# Substitutions in a minibinder against a DUF3788 domain-containing protein

The target was a DUF3788 domain-containing protein.

Target sequence: MSYERLLNKEQKPGEEQIVKTIGENAPLWLDMRTFIEAHYDFVPEVVFFTKKYGWTIRYRKSGKTLVYLFPEAGAFSILLVLGRKEAEKAEEIKSQLNSKVRSVFENTEQLHDGRWLWIRVLSKSDVESVKLLLQSKRKSIKV

Starting binder: MKLIKIDLFDEKLFNSIALYDDNEVDEFSGKDYDSPEDIEKNIKEAVEYKRKLAIKKGYLLSDEVLRKLAKDFIKRLLNH

Structure prediction before any mutation:
């Protein structure tokens, strides 16, 4: 599986193209999108990140970004950037993360520009771990 | 406000500098970084952004430290 990103800056993807690209793992993508939109009031926007990373769905509100989702052939990846205080909160729940996501969290250096967590989502367990990390960064808004 | 002057590359001190801002990734995302001119422009812009952020957080950083921070940040935007 090559996990090829959507790299054509001239072709902004629609949701149908994204779901088709992700393929059999599209339910994981939809699970993640549904969770974010049910628990947060950040607004999704399809933006082109860089030539290396391609198109992303960015959840943003009032100049603050919650998370980036990158569609891929067969999967999707997330970028979650944790400031130092946010990483301290994630430390409190790291034992609840699956081994893959916990390893990314523990092995990514906390630098001046944040701790940049790149996680490819390939399982329901990955989805659940990312949900926990999201809640460490921002408390859920319940209606 | 009393500024703390940092003009040494002590690894622990350098890594303790917390200049994260939620907007920083977005401000420099979406640019084409393949051109050397765009990279150089983005480094200069990042230096000034980080200088202002450092002062806001109580740090007076040398141009050398700011350039390293800006280059590392831009490099992370280009790599995955």
């Amino acid at each position: 599986m090559s996990y090829e990103r959507l790299l054509n800056k001239e072709q902004k993807p629609g949701e149908e193209q994204i779901v088709k690209t992700i393929g059999e793992n599209a339910p994981l993508w939809l699970d993640m999108r549904t969770f974010i939109e049910a628990h947060y009031d950040f607004v999704p926007e399809v933006v082109f990140f860089t030539k290396k990373y391609g198109w992303t769905i960015r959840y943003r509100k009032s100049g603050k970004t919650l998370v980036y989702l990158f569609p891929e052939a067969g999967a999707f990846s997330i970028l979650l950037v944790l400031g130092r205080k946010e990483a301290e909160k994630a430390e409190e729940i790291k034992s609840q993360l699956n081994s893959k996501v916990r390893s990314v969290f523990e092995n990514t250096e906390q630098l001046h520009d944040g701790r940049w967590l790149w996680i490819r989502v390939l399982s329901k367990s990955d989805v659940e771990s990312v949900k926990l990390l999201l809640q460490s960064k921002r408390k859920s808004i319940k209606v | 406000m009393k500024l703390i002057k940092i003009d040494l590359f002590d690894e622990k001190l350098f890594n303790s500098i917390a200049l994260y801002d939620d907007n920083e990734v977005d401000e420099f995302s979406g640019k084409d970084y393949d051109s050397p001119e765009d990279i150089e422009k983005n480094i200069k812009e990042a230096v000034e952004y980080k200088r202002k952020l450092a002062i806001k957080k109580g740090y007076l950083l040398s141009d050398e430290v700011l350039r390293k921070l800006a280059k590392d940040f831009i490099k992370r935007l280009l790599n995955h």

All structures and binding outcomes described here were computed predictions, with no measurements behind them.

## Helices 1 and 2

The first candidate carried V25I, in the binder's helix 2, and its predicted strength of binding grew. V25 had rested against target F49, Y68 and W116, and isoleucine kept these contacts while also reaching target V81. The extra methyl group probably filled a little more of this hydrophobic surface, although binder Y20 lost a backbone hydrogen bond to target H112. The candidate became the running best.

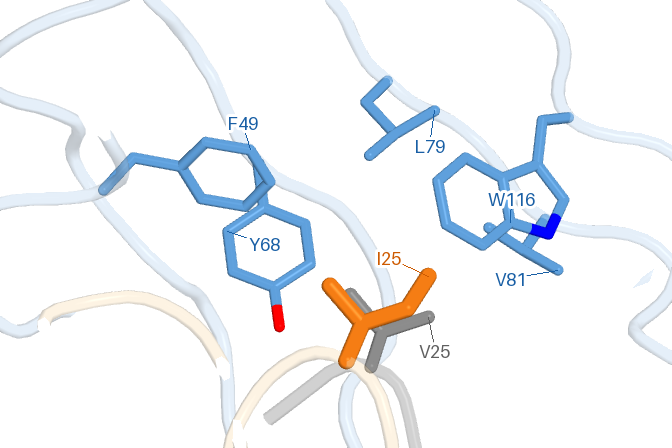
V25I is shown with target F49, Y68, L79, V81 and W116, with the old side chain in gray, the new one in orange and target residues in blue. Each close-up shows one of several predicted models, with close polar atoms joined by dashes; some don't hold up in repeat predictions, and the text doesn't count them.

With E11Y in helix 1, the target was expected to be held about equally tightly. E11 had only grazed target L111, and tyrosine found no lasting partner. An aromatic ring offers little without a surface to lie against, which may explain the result. The substitution was not kept.

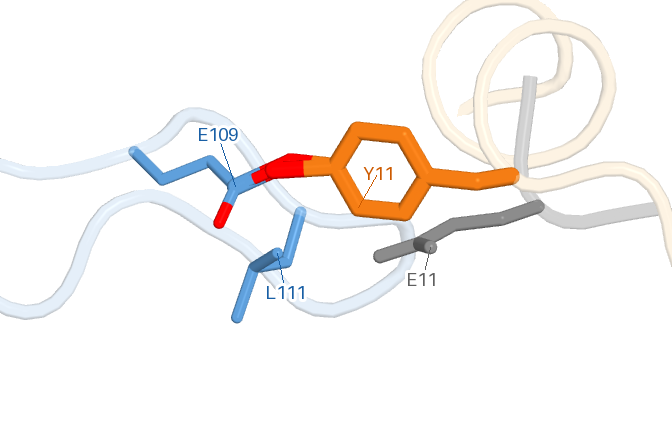
E11Y is shown with target E109 and L111.

Binding was next evaluated for E24Q in helix 2, which was predicted to help. Neither side chain made steady contact with the target, and some contacts elsewhere were lost, so the contacts did not explain the gain. One possibility was that removing a negative charge eased repulsion from target D113. Q24 joined I25 in the running best.

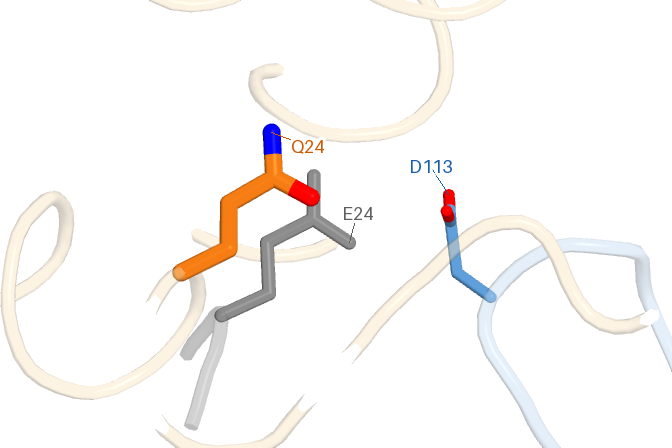
E24Q is shown with target D113.

## Helices 3 and 4 and their neighbors

According to the structural model, the combination of I25M, K50I and N79L decreased binding. Methionine kept the contacts of I25 and also touched target F49 and L79, while the backbone of binder L79 formed a hydrogen bond to target K52. In helix 3, however, K50 had formed a salt bridge with target D113, and isoleucine offered nothing in its place. That loss may have outweighed the added packing, but the effects could not be separated. None of the substitutions was retained.

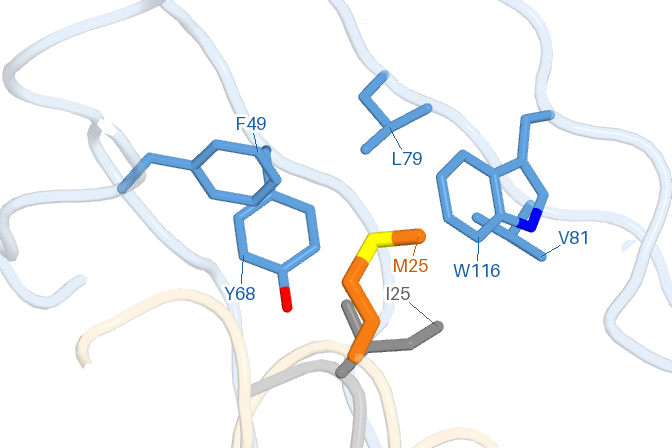
I25M is shown with target F49, Y68, L79, V81 and W116.

Together, K12E, K50Q and D72K left the design a weaker binder in the prediction. Binder position 12 had no steady contact before or after. Q50 gave up the salt bridge to target D113, and K72 in helix 4 lost the hydrogen bond that D72 had made to target H112. Both new side chains merely brushed that histidine. Replacing K50 had again accompanied a decline, which suggested a useful role for the lysine without isolating it. The candidate was set aside.

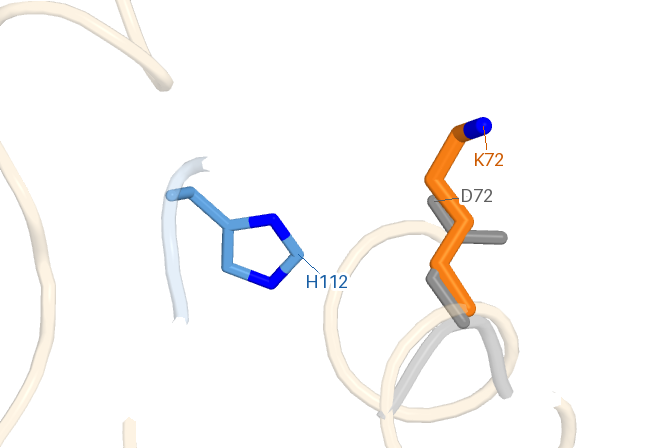
D72K is shown with target H112.

Swapped into the running best, L69N impaired modelled binding. L69 in helix 4 had packed against target H112, and asparagine both kept that contact and added a hydrogen bond. An amide must shed water to enter an interface, and the new bond probably did not repay that cost or replace the nonpolar surface of leucine. L69 stayed.

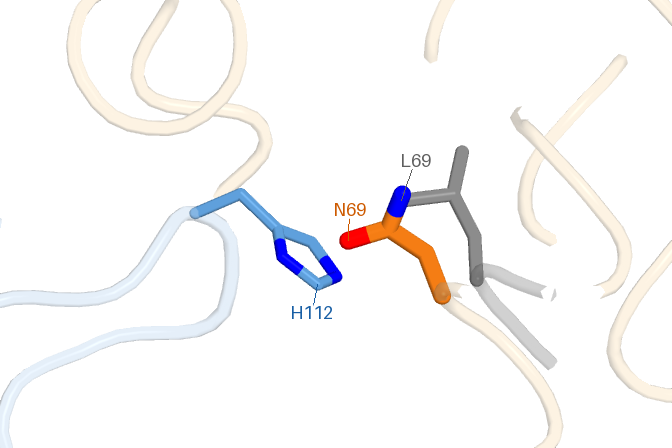
L69N is shown with target H112.

For the F73N candidate, one helical turn further along, the computed strength of binding shrank. The phenyl ring had lain against target D113, whereas asparagine hydrogen-bonded to it. As at binder position 69, a larger hydrophobic side chain appeared to be worth more than a small polar one, even beside a polar target residue. F73 was retained.

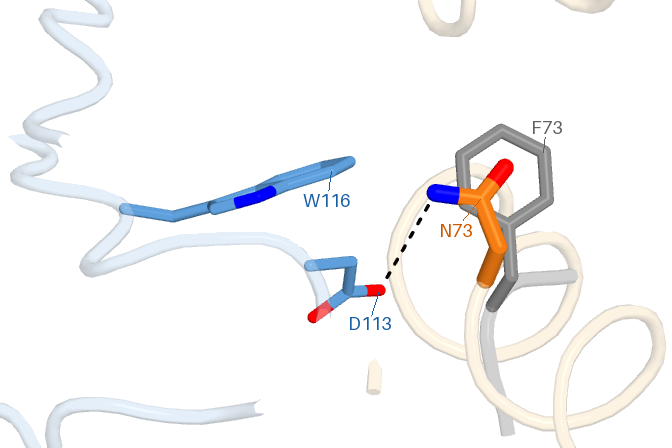
F73N is shown with target D113 and W116.

## The loop after helix 1 and the C-terminal end

With A18D adopted, the target was predicted to be held more tightly. A18, in the binder's loop after helix 1, had scarcely reached target H112. Aspartate instead lay against target R84, placing a negative side chain beside a positive one, and later models showed a salt bridge between them. Nearby, binder Y20 gained a hydrogen bond to the backbone of target V81 and packing against target L82. Charge complementarity and a better-seated loop were both plausible causes. D18 entered the running best.

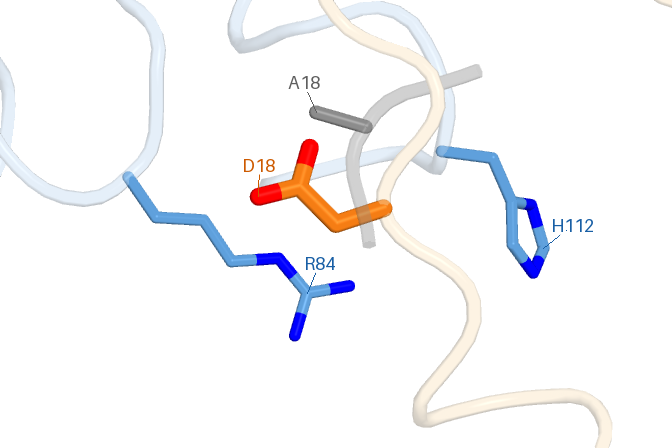
A18D is shown with target R84 and H112.

Binding was then evaluated for I25V, K75D and H80F, which jointly helped in the model. The return to valine gave up contact with target V81, and binder position 75 had no steady partner as either lysine or aspartate. At the binder's C terminus, H80 had packed against target Y53 and W118. Phenylalanine kept those contacts and the backbone hydrogen bond to Y53, and extended to target F49, L79 and W116.

A nonpolar ring suited this largely aromatic patch, making H80F the likeliest contributor, although it was not tested alone. Binder D26 also gained a hydrogen bond to target Y68, as did binder K50 to target H112. All three substitutions were carried forward.

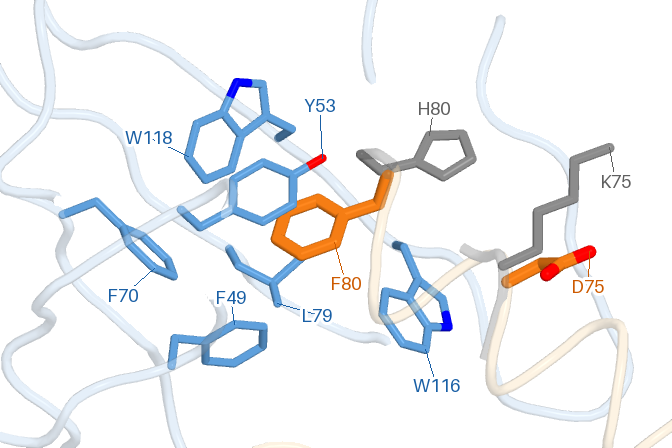
H80F and K75D are shown with target F49, Y53, F70, L79, W116 and W118.

According to the structural model, I17M left binding essentially unaffected. I17 in the loop had touched target H112 and made a backbone hydrogen bond to target R84, and methionine kept neither interaction. Binder N15, however, gained packing against target L111 and a hydrogen bond to the backbone of target H112, which may have compensated. The running best kept I17.

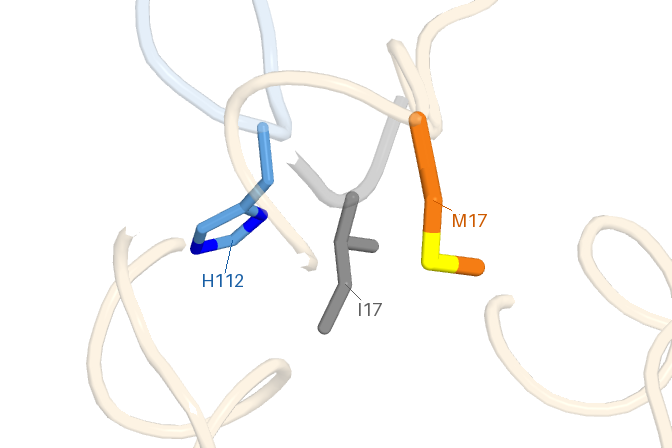
I17M is shown with target H112.

The set R76A, L78I and F80L left the candidate a weaker predicted binder. R76 in helix 4 had lain across target L111 and W116 while forming a salt bridge with target D113, but alanine only skimmed W116. I78 lost the contact that L78 had made with target T50. L80 still met target Y53, W116 and W118 and added a backbone hydrogen bond to target K52, but no longer reached target F49 or L79. Reduced packing and the missing charge pair could each have contributed, and the set was discarded.

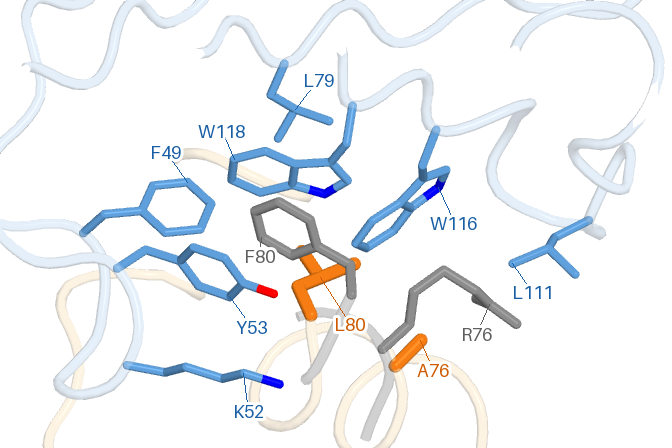
F80L and R76A are shown with target F49, K52, Y53, L79, L111, W116 and W118.

## Side chains of helices 2 and 4

Introduced into the running best, D26L severely impaired predicted binding. D26 in helix 2 had formed salt bridges with target R58 and R60 and a side-chain hydrogen bond to target Y68. Leucine preserved only a backbone hydrogen bond to Y68, and binder D18 also lost its hold on target R84. Although similar to aspartate in shape, leucine has no charge, and leaving the arginines without their carboxylate partner probably accounted for much of the decline. D26 stayed.

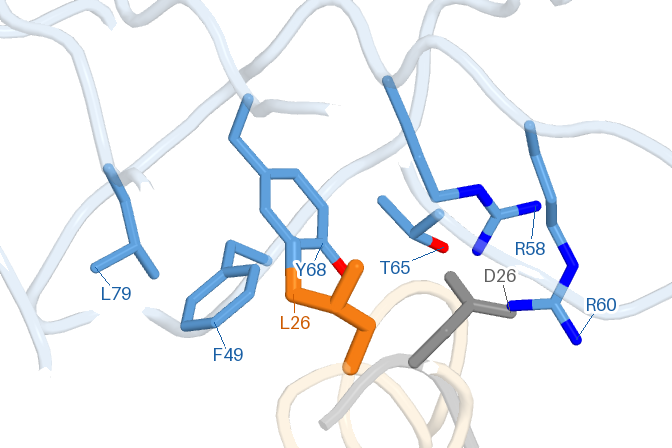
D26L is shown with target F49, R58, R60, T65, Y68 and L79.

For the Q24S candidate, the computed strength of binding persisted at about the same level. Q24 had made only glancing contact with target D113, and serine had no steady partner. Together with E24Q, this suggested that the absence of negative charge mattered more here than the size of the side chain. Q24 remained in place.

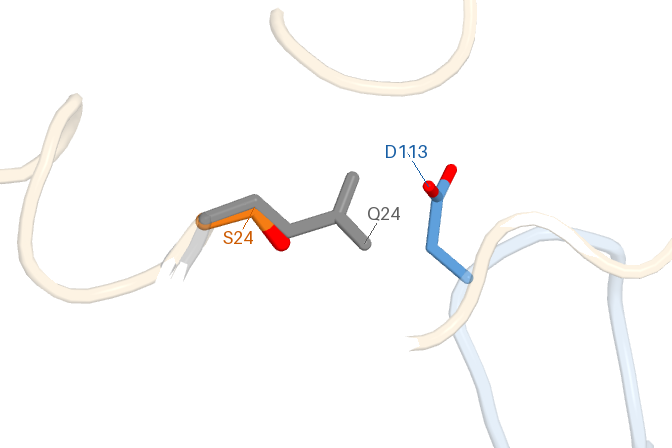
Q24S is shown with target D113.

With L77M in helix 4, the target was expected to be held about as tightly as before. Methionine packed against target F49 and W116, just as leucine had. These aromatic residues apparently accepted either hydrophobic side chain, the two being of similar volume. The running best kept L77.

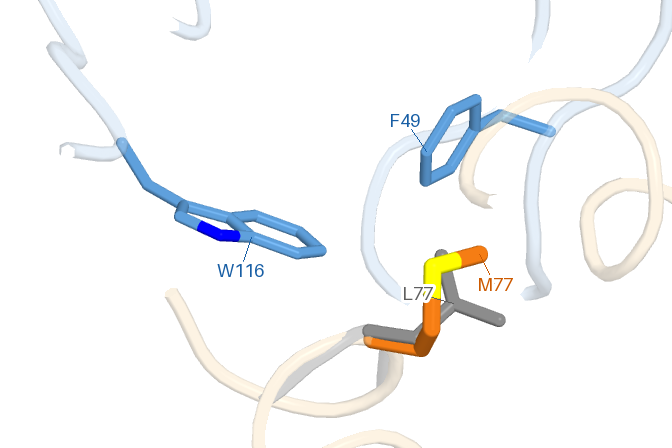
L77M is shown with target F49 and W116.

## The loop leading into helix 2

Binding was evaluated for L19K, which hurt it greatly in the prediction. L19 had packed against target H112 and shared a backbone-to-backbone hydrogen bond with it. Lysine kept the packing but lost the bond. Its neighbors were affected too: binder I17 left target H112, and binder D18 lost its salt bridge to target R84. The substitution thus seemed to unseat a stretch of the loop, illustrating how a side chain can influence contacts that it does not itself make. L19 was retained.

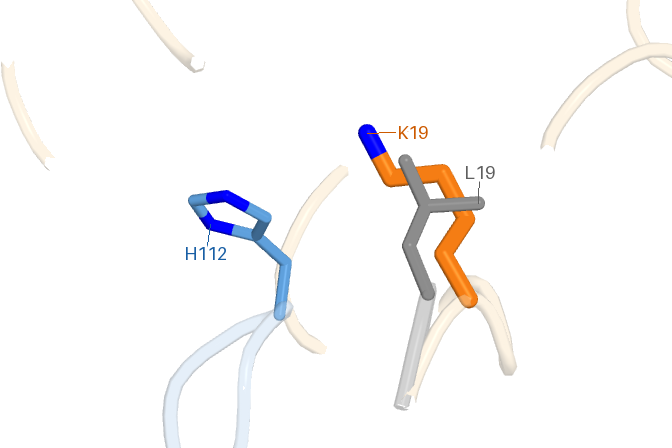
L19K is shown with target H112.

According to the structural model, D22E left binding about the same. Like aspartate, glutamate packed against target K64, shared a backbone hydrogen bond with target T65 and formed salt bridges with target K137 and R138. It also remained near the like charge of target E86. The long, flexible basic side chains presumably accommodated the extra methylene group. The substitution was not adopted.

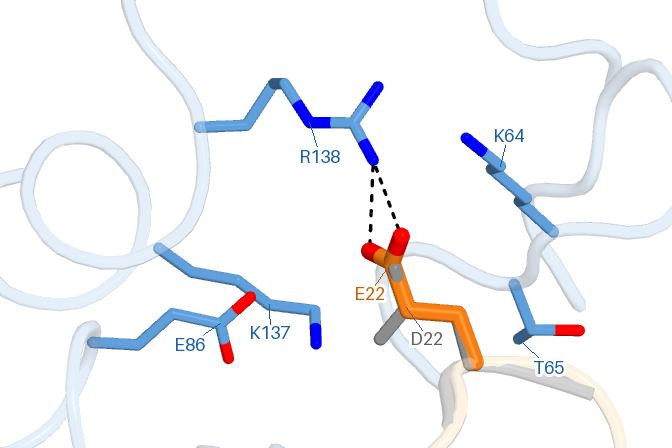
D22E is shown with target K64, T65, E86, K137 and R138.

In combination, L19Y, D22Y and S29F left the design a far weaker binder by prediction. Y19 preserved the leucine's contacts with target H112, and F29 in helix 2 added target Y68 to the serine's contact with target F49. Y22 packed against target K64, E86 and K137 and hydrogen-bonded to E86, but lost the salt bridges to target K137 and R138 and the backbone bond to target T65. Removal of the acid was a plausible cause. However, binder I17 and D18 also lost contacts, as they had with L19K, so no single substitution could be blamed. The running best was unchanged.

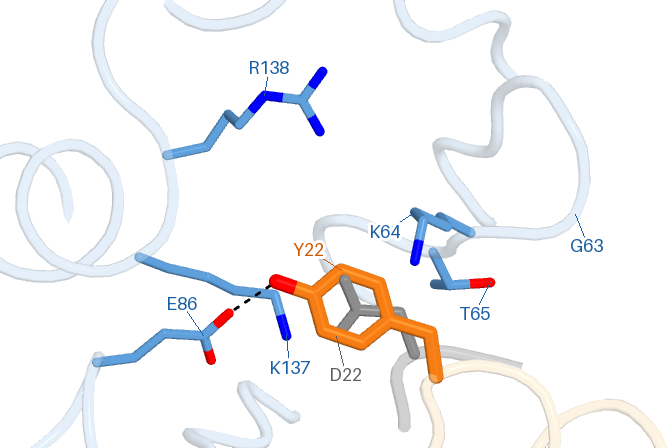
D22Y is shown with target G63, K64, T65, E86, K137 and R138.

## The whole interface

The best design overall was the candidate produced by I25V, K75D and H80F. It differed from the start by A18D, E24Q, K75D and H80F, since position 25 had returned to valine. It was predicted to bind far better than the starting binder, and its interface was modelled with confidence.

Final binder: MKLIKIDLFDEKLFNSIDLYDDNQVDEFSGKDYDSPEDIEKNIKEAVEYKRKLAIKKGYLLSDEVLRKLAKDFIDRLLNF

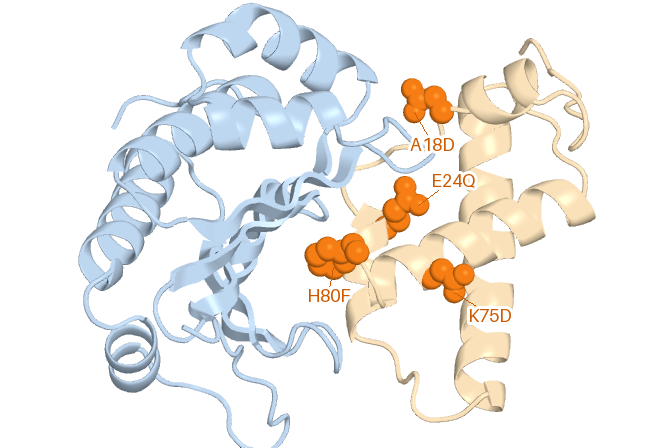
The final complex is shown with the target in pale blue, the binder in pale orange and the side chains that differ from the start as orange spheres.

The predictions favored acidic binder residues opposite the target's basic ones: D26 against R58 and R60, D18 against R84, and either aspartate or glutamate at position 22 against K137 and R138. At binder position 24 they favored a neutral side chain. Binder K50 and R76, near target H112 and D113, appeared worth keeping, although they were only replaced alongside other residues.

They also favored hydrophobic side chains on the target's aromatic surface around F49 and W116: valine or isoleucine at binder position 25, with isoleucine ahead when compared alone, leucine or methionine at 77, and probably phenylalanine at 80. Binder L19, L69 and F73 supplied packing around target H112 and D113, and Y20, which was never varied, linked the loop to target V81 and K137.

The changes to avoid, by these predictions, were removing the charge at binder position 26, placing lysine at 19, trading the hydrophobic residues at 69 or 73 for asparagine and, less certainly, replacing the acid at 22 with an aromatic ring.